# Mutating a minibinder against Exosporium protein C

The target is Exosporium protein C from Paenibacillus.

Target sequence: MTLSIIDFGRSIPNSFTQSTNIPLVAIPSANTLANFGLLTNTGGLVELHVSLGLQATAGSPTVLISLIRDVTEIANTQTTIFTVNALETLSFSFVDANAPAGYHSYTLQASITSNFAFNRASVVGPIVFSGTSLA

Starting minibinder, 92 residues: DEYRRYYIEYLGKIPFYDKNGELLGILIIYAYYVEDLEDPSEDGYEVHYELIKPDGTKISAELYHNAYSPDYAEFRRKQNEIKQKLLEKLNQ

Co-folded model of the target and the binder:
């Protein structure tokens, strides 16, 4: 089977570290960091990419990063930043094989999952979120 | 019995589309921190969801999360239920 690119979407609010400061909220709330629309075909795949710059601002925060198609969470990951002021850039990819044909909203969200009284983090950039629809 | 609310965050907006890529609505999310002045162990977050249709109609929901609760999975389930219910109203 030959795959063709059906569509490409991206949201890149910030390309550089320390180019922004978005304090993260506690779970179960979440900050919406980026989103884009993407057309998909029956039996297709969506390859998603994230690059997200974080900084611990108090304690040793654990940050949950979630990928959402429309209203459905389709993937997540976590990281813990152990030293205050430390910078961490988290990069990962995911393949969504379960999108029905149509036009979808893909959303990147993040939250603090550790005790919020003592553990804080900010998104400081980059914020890079993209998707390639293949069928 | 007494509560104090602080607006804490605009959490973002999420557009939803029909199968042809036309806008069905925008979900606006924001939160308040709520102090329970008689029982601080009940302090928490009041998360608001406002779905705005292209004609300006608003449909609202909210969910409360105790600041000290470890039950993350249950709250995520409730969030997903709220979002799904709001999305169903876009298609009416």

All structures and binding changes described here are computational predictions, not experimental observations.

## Step 1: I14T and H65W

With I14T and H65W, predicted affinity decreases. In the starting binder, Ile14 on the first strand rests against target Thr107, and His65 on the fourth strand against target Pro28. The variant cannot be placed reliably on the target, so either the smaller, more polar threonine or the bulkier tryptophan could be responsible.

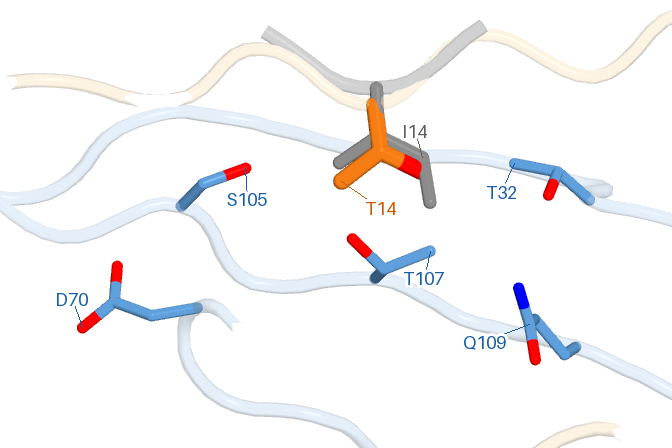
I14T overlaid on the earlier pose near target Ser105 and Thr107, with the old side chain gray, the new one orange and target residues blue. In every panel, a dashed line is a polar contact in that particular model; a bond that most other predictions lack is treated as absent in the text.

## Step 2: Y72K

Y72K underperforms in silico. Tyr72, in the binder's helix, lies against target Ile27 and Leu64. The lysine variant has no dependable pose, but a flexible, charged chain is plausibly a poor substitute for a ring on this hydrophobic patch.

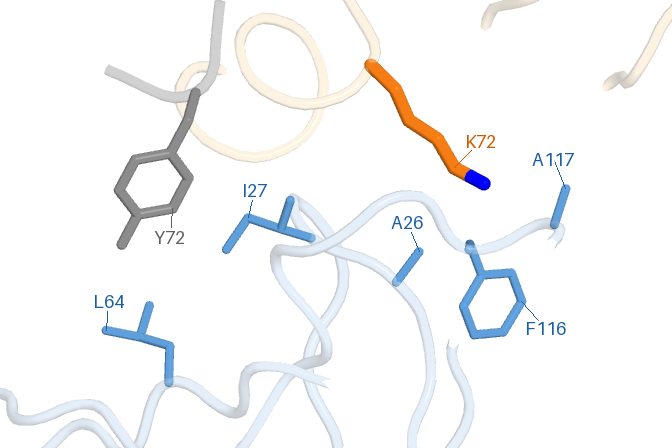
Y72K superimposed on the earlier pose, with target Ile27 and Leu64.

## Step 3: Y17L and Y45R

Combining Y17L and Y45R is expected to give a weaker binder. The binder's Tyr17 meets target Tyr103 and Ser105, while its third-strand Tyr45 covers target Ala26 and Phe116. Both mutations remove a ring that contacts a target aromatic, though the uncertain pose leaves their separate effects unknown.

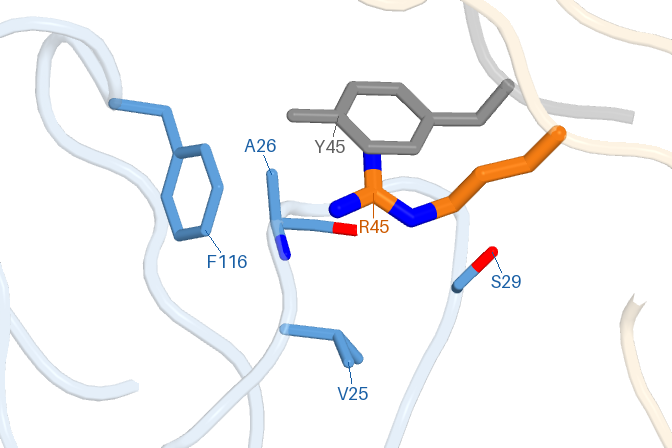
Y45R beside target Val25, Ala26 and Phe116.

## Step 4: L11Y and F16L

L11Y with F16L leaves predicted affinity about the same. On the binder's first strand, Tyr11 keeps leucine's contact with target Val25 and its backbone hydrogen bonds to Thr32, trading Asn31 for Ala30. Leu16 touches target Asp70 and Val71 just as phenylalanine does.

Elsewhere, binder Tyr45 gains target Pro28, and binder Lys13 loses a backbone hydrogen bond to target Asn35. The starting sequence remains the working design.

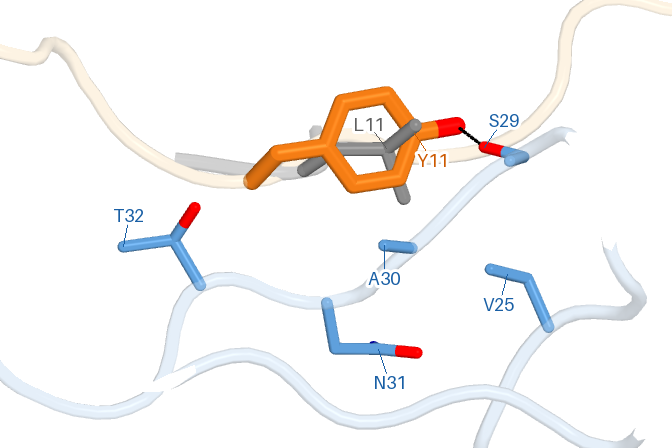
L11Y among target Val25, Ala30, Asn31 and Thr32.

## Step 5: K19F and I29L

Predicted affinity falls with K19F and I29L. The binder's loop residue Lys19 only grazes target Gly102 and Tyr103, and Ile29 on its second strand has no stable target contact. The variant's placement is uncertain, and these sparse contacts do not explain the decline.

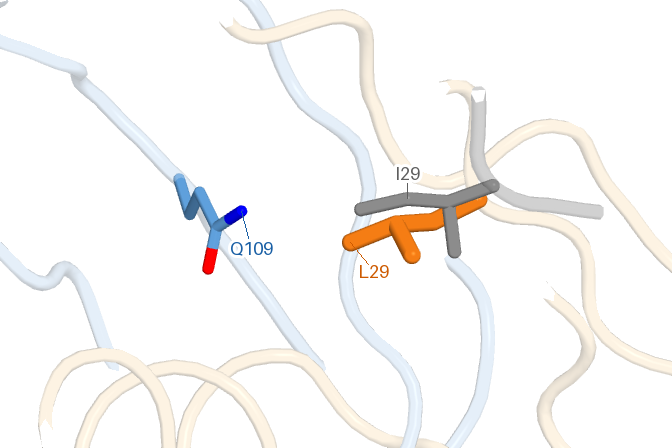
I29L overlaid on the earlier pose, with target Gln109.

## Step 6: R76W

The R76W variant is expected to be a weaker binder. Arg76 in the binder's helix forms a salt bridge with target Glu73, which tryptophan cannot do. No trustworthy pose emerges, so the cost could lie in the lost charge or in accommodating the large double ring.

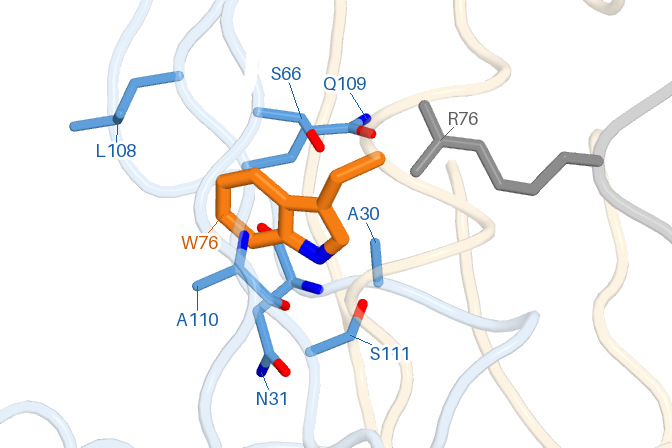
R76W laid onto the earlier pose, with target Asn31, Ser66 and Gln109.

## Step 7: L11R

L11R lowers predicted affinity. Binder Leu11 sits against target Val25 and Asn31 while its backbone pairs with Thr32. The arginine variant has no well-defined pose. Since tyrosine is tolerated here alongside F16L, charge next to a hydrophobic valine is a likelier problem than size.

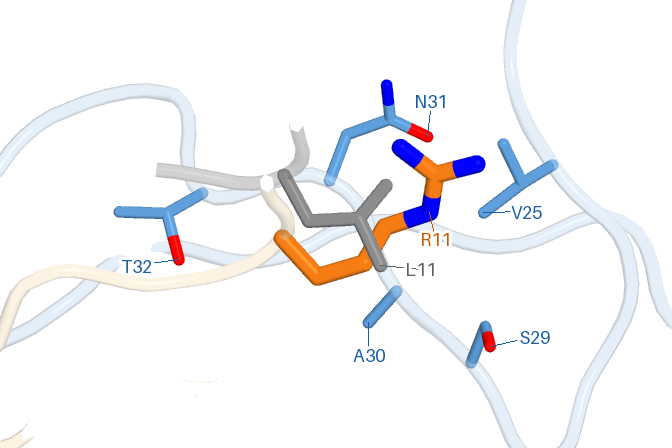
L11R near target Val25, Asn31 and Thr32.

## Step 8: K19P and K83M

Together, K19P and K83M outperform the working design in silico by a wide margin. Where Lys19 only brushes the target, Pro19 makes a backbone hydrogen bond with target Tyr103. Proline's ring restricts the backbone and may hold the loop in position. In the helix, Met83 keeps lysine's contact with target Val71, now with an uncharged chain that suits valine.

Binder Tyr68 and Pro70 also gain contacts with target Ala117 and Pro28, respectively, while Lys13 loses its bond to target Asn35. Neither mutation can be credited alone, and both enter the working design.

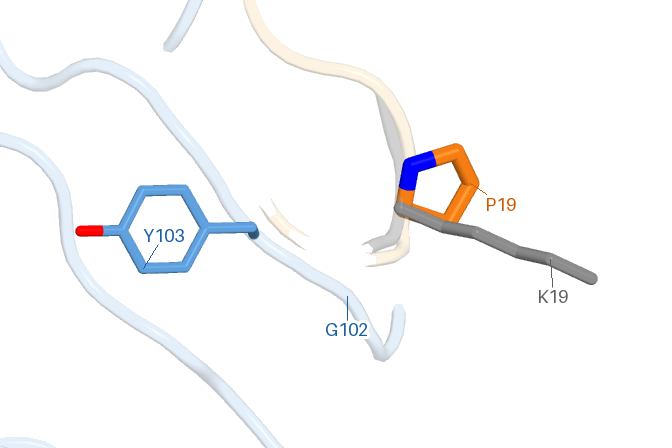
K19P next to target Gly102 and Tyr103.

## Step 9: P70L and R76K

P70L plus R76K sharply decreases predicted affinity. The binder's loop residue Pro70 rests on target Pro28, while Arg76 now only skims target Glu73. Lysine retains the charge, so losing proline's rigidity is a reasonable suspect, but the pose is unreliable and the mutations are not separated.

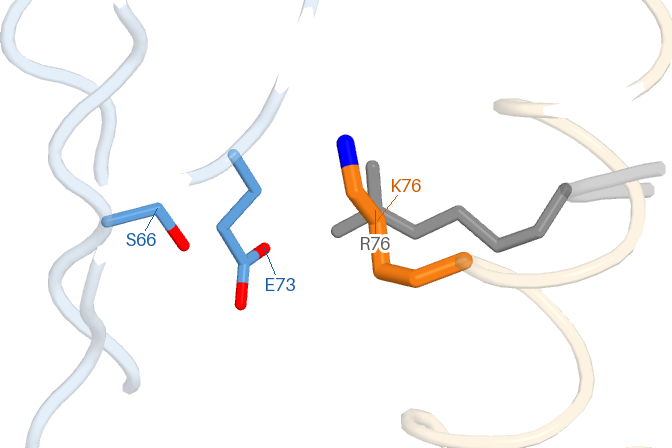
R76K with target Ser66 and Glu73.

## Step 10: Y10Q

Y10Q is expected to make a much weaker binder. Tyr10, on the binder's first strand, has no persistent target contact, yet the variant loses a well-defined binding mode. Neighboring strand residues point in opposite directions, so this ring may support the binder's fold while Leu11 faces the target.

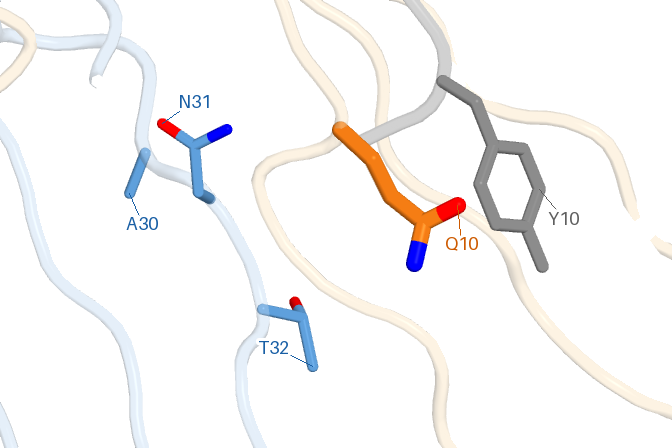
Y10Q superimposed on the earlier pose, near target Ala30, Asn31 and Thr32.

## Step 11: Y7S and E9Q

With Y7S and E9Q, predicted affinity increases. Both lie on the binder's first strand, and neither tyrosine nor serine at position 7 steadily contacts the target. Glu9 grazes target Pro23 and Val25, and Gln9 only Val25. Removing a charge beside these nonpolar residues may help, but the contacts offer no clear explanation. Both mutations join the working design.

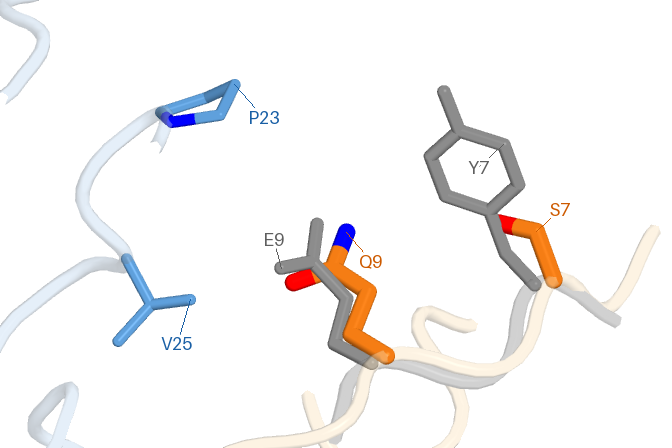
E9Q and Y7S, with target Pro23 and Val25.

## Step 12: Y10Q

On the updated working design, Y10Q greatly underperforms in silico. Neither side chain holds on to the target, but other contacts disappear: binder Tyr45 leaves target Phe116, and binder His65 loses its hydrogen bonds to target Ser29. These distant losses support the idea that Tyr10 helps position the binder's sheet.

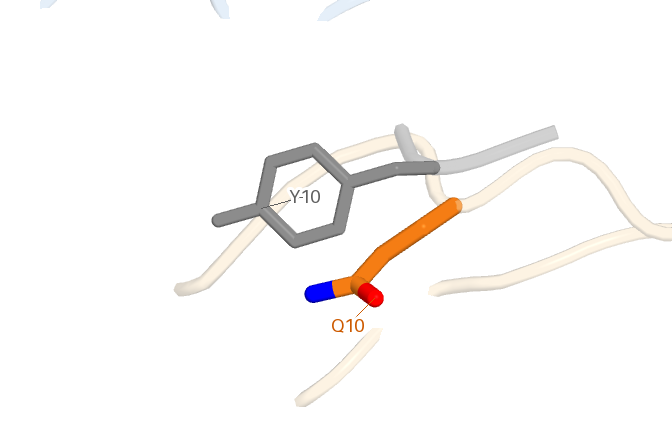
Y10Q, with no target residue close enough to be drawn.

## Step 13: K13S and Y45F

Predicted affinity drops when K13S accompanies Y45F. The backbone hydrogen bond from binder Lys13 to target Asn35, present again in the working design, gives way to a faint contact between Ser13 and target Thr32. Phe45 keeps tyrosine's contacts with target Val25, Ala26 and Phe116.

Binder Gln9 gains a hydrogen bond to target Pro23, while Leu11 loses one to target Thr32. The first strand may shift, although the missing tyrosine hydroxyl could also matter.

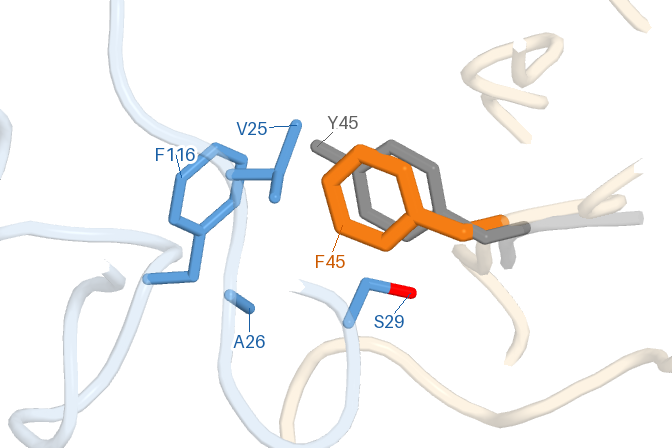
Y45F against target Val25, Ala26 and Phe116.

## Step 14: D18H and Y45K

D18H with Y45K is expected to yield a far weaker binder. At binder position 18, histidine stays on the fringe of target Tyr103, as aspartate does. Lys45, however, gives up tyrosine's packing against target Val25, Ala26 and Phe116, only brushing the first two and Ser29.

Hydrogen bonds from binder His65 to target Ser29 vanish, as does one from Leu11 to target Thr32. Replacing the ring with a charge is the likelier cause, consistent with step 3.

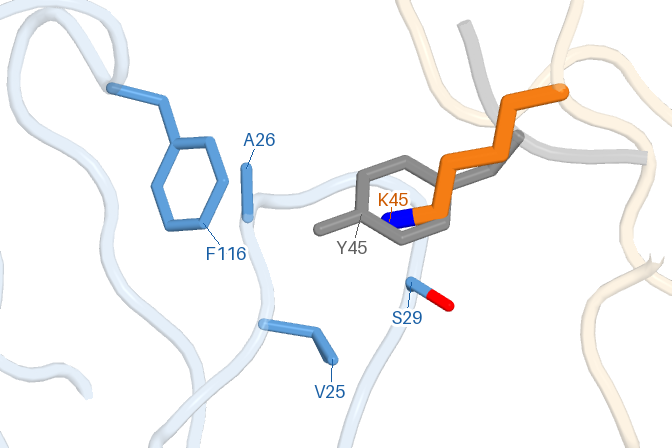
Y45K near target Val25, Ala26, Ser29 and Phe116.

## Step 15: M83R and L87Y

M83R and L87Y cause a steep fall in predicted affinity. Met83 and Leu87, a turn apart in the binder's helix, both contact target Val71. The variant cannot be positioned with confidence, but a charge and a bulky ring together probably fit poorly around this small hydrophobic residue.

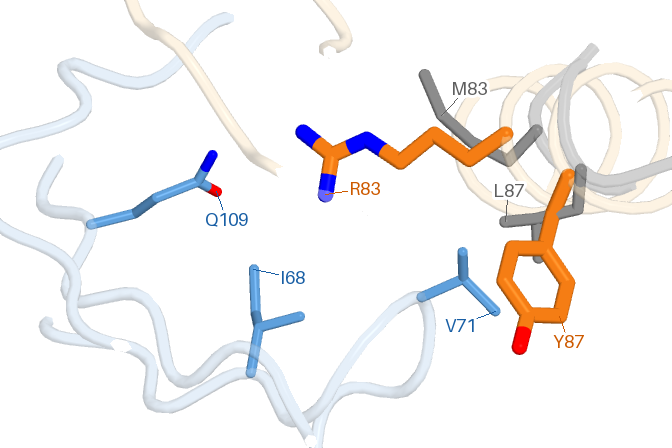
M83R and L87Y with target Ile68, Val71 and Gln109.

## Step 16: P19L

P19L underperforms the working design in silico. In this comparison, binder Pro19 only lightly touches target Gly102 and Tyr103, and leucine adds just a glancing contact with Ala101. This single mutation suggests that proline's value lies in shaping the loop.

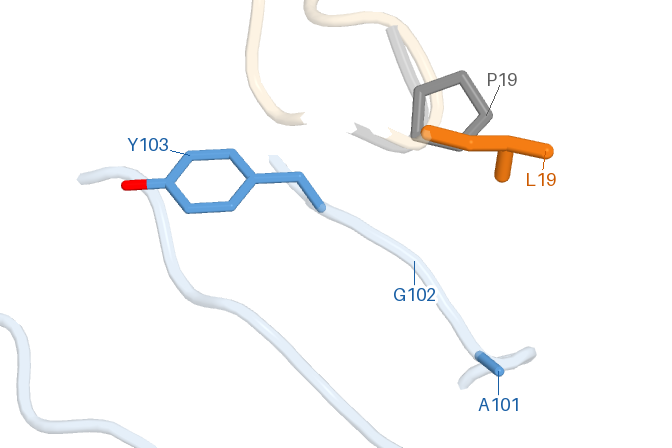
P19L beside target Ala101, Gly102 and Tyr103.

## Step 17: I14M and L87I

Predicted affinity is essentially unchanged by I14M and L87I. Binder Met14 still lies on target Thr107 and Ile87 on target Val71, although Leu11 loses a hydrogen bond to target Thr32. Both sites seem to accept similar hydrophobic side chains, and neither mutation is kept.

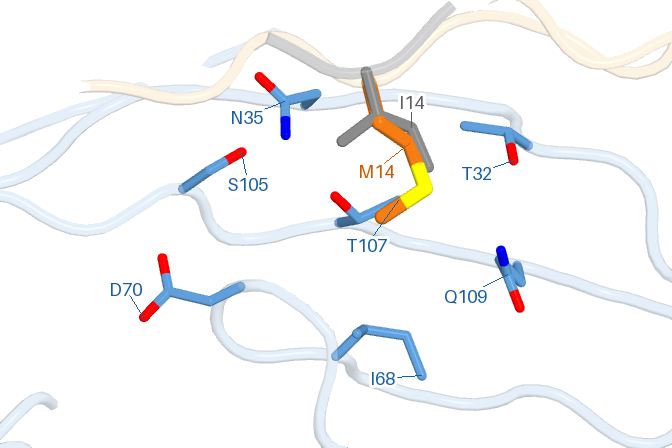
I14M near target Asn35, Ser105 and Thr107.

## Step 18: I14N and Y72V

The variant carrying I14N and Y72V is expected to be a much weaker binder. Asparagine puts a polar amide where binder Ile14 meets target Thr107, and valine removes the ring that now spans target Ile27 and Pro28. The pose is unresolved, but both mutations reduce nonpolar surface at these sites, echoing steps 1 and 2.

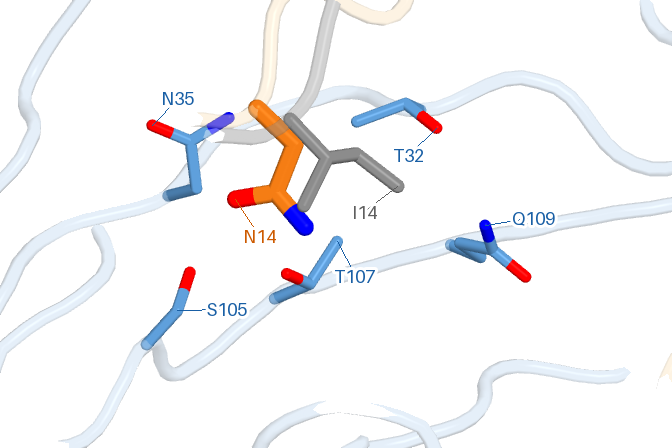
I14N overlaid on the earlier pose, with target Asn35, Ser105 and Thr107.

## Step 19: R76F

R76F outperforms the working design in silico. Binder Arg76 makes only marginal contact with target Glu73, whereas Phe76 settles against target Pro28, and aromatic rings pack well on proline. Binder Gln9 also gains a hydrogen bond to the backbone of target Pro23 and packing against Val25.

The contrast with R76W may reflect phenylalanine's smaller ring, or the fact that arginine's salt bridge has already faded in this background. R76F is kept.

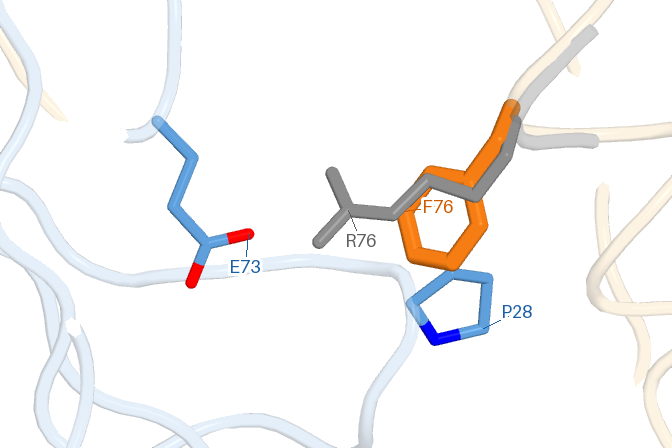
R76F with target Pro28 and Glu73.

## The final design

The best design carries Y7S, E9Q, K19P, R76F and K83M. It has a confidently modelled interface and is expected to be a far stronger binder than the starting sequence.

Final sequence: DEYRRYSIQYLGKIPFYDPNGELLGILIIYAYYVEDLEDPSEDGYEVHYELIKPDGTKISAELYHNAYSPDYAEFFRKQNEIMQKLLEKLNQ

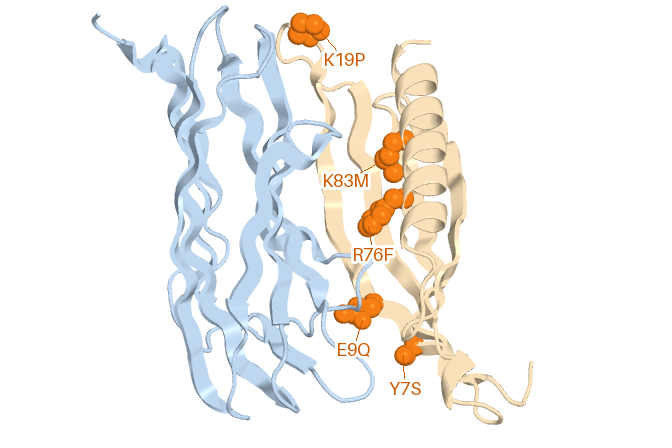
The final complex, with the target pale blue, the binder pale orange and the mutated side chains as orange spheres.

## What this target wants from a binder

The predictions favor a binder strand and adjoining loop that make backbone hydrogen bonds with target Thr32, Ser105 and Tyr103. Along that stretch, they favor uncharged, largely hydrophobic side chains at binder positions 11, 14 and 16, tyrosine at 17 and proline at 19.

The target's loop from Val25 to Ser29 attracts rings. Binder Tyr45 covers Val25, Ala26 and nearby Phe116, while His65, Pro70, Tyr72, Phe75 and Phe76 surround Pro28, with His65 also hydrogen bonding to Ser29. At target Val71, the predictions favor aliphatic partners such as binder Met83 and Leu87.

They disfavor positive charge at binder positions 11, 45, 72 and 83, polar replacements at 14, and tryptophan at 76, although the evidence at 14, 45 and 83 comes from paired mutations. They also favor keeping Tyr10, which appears to support the interface without being part of it.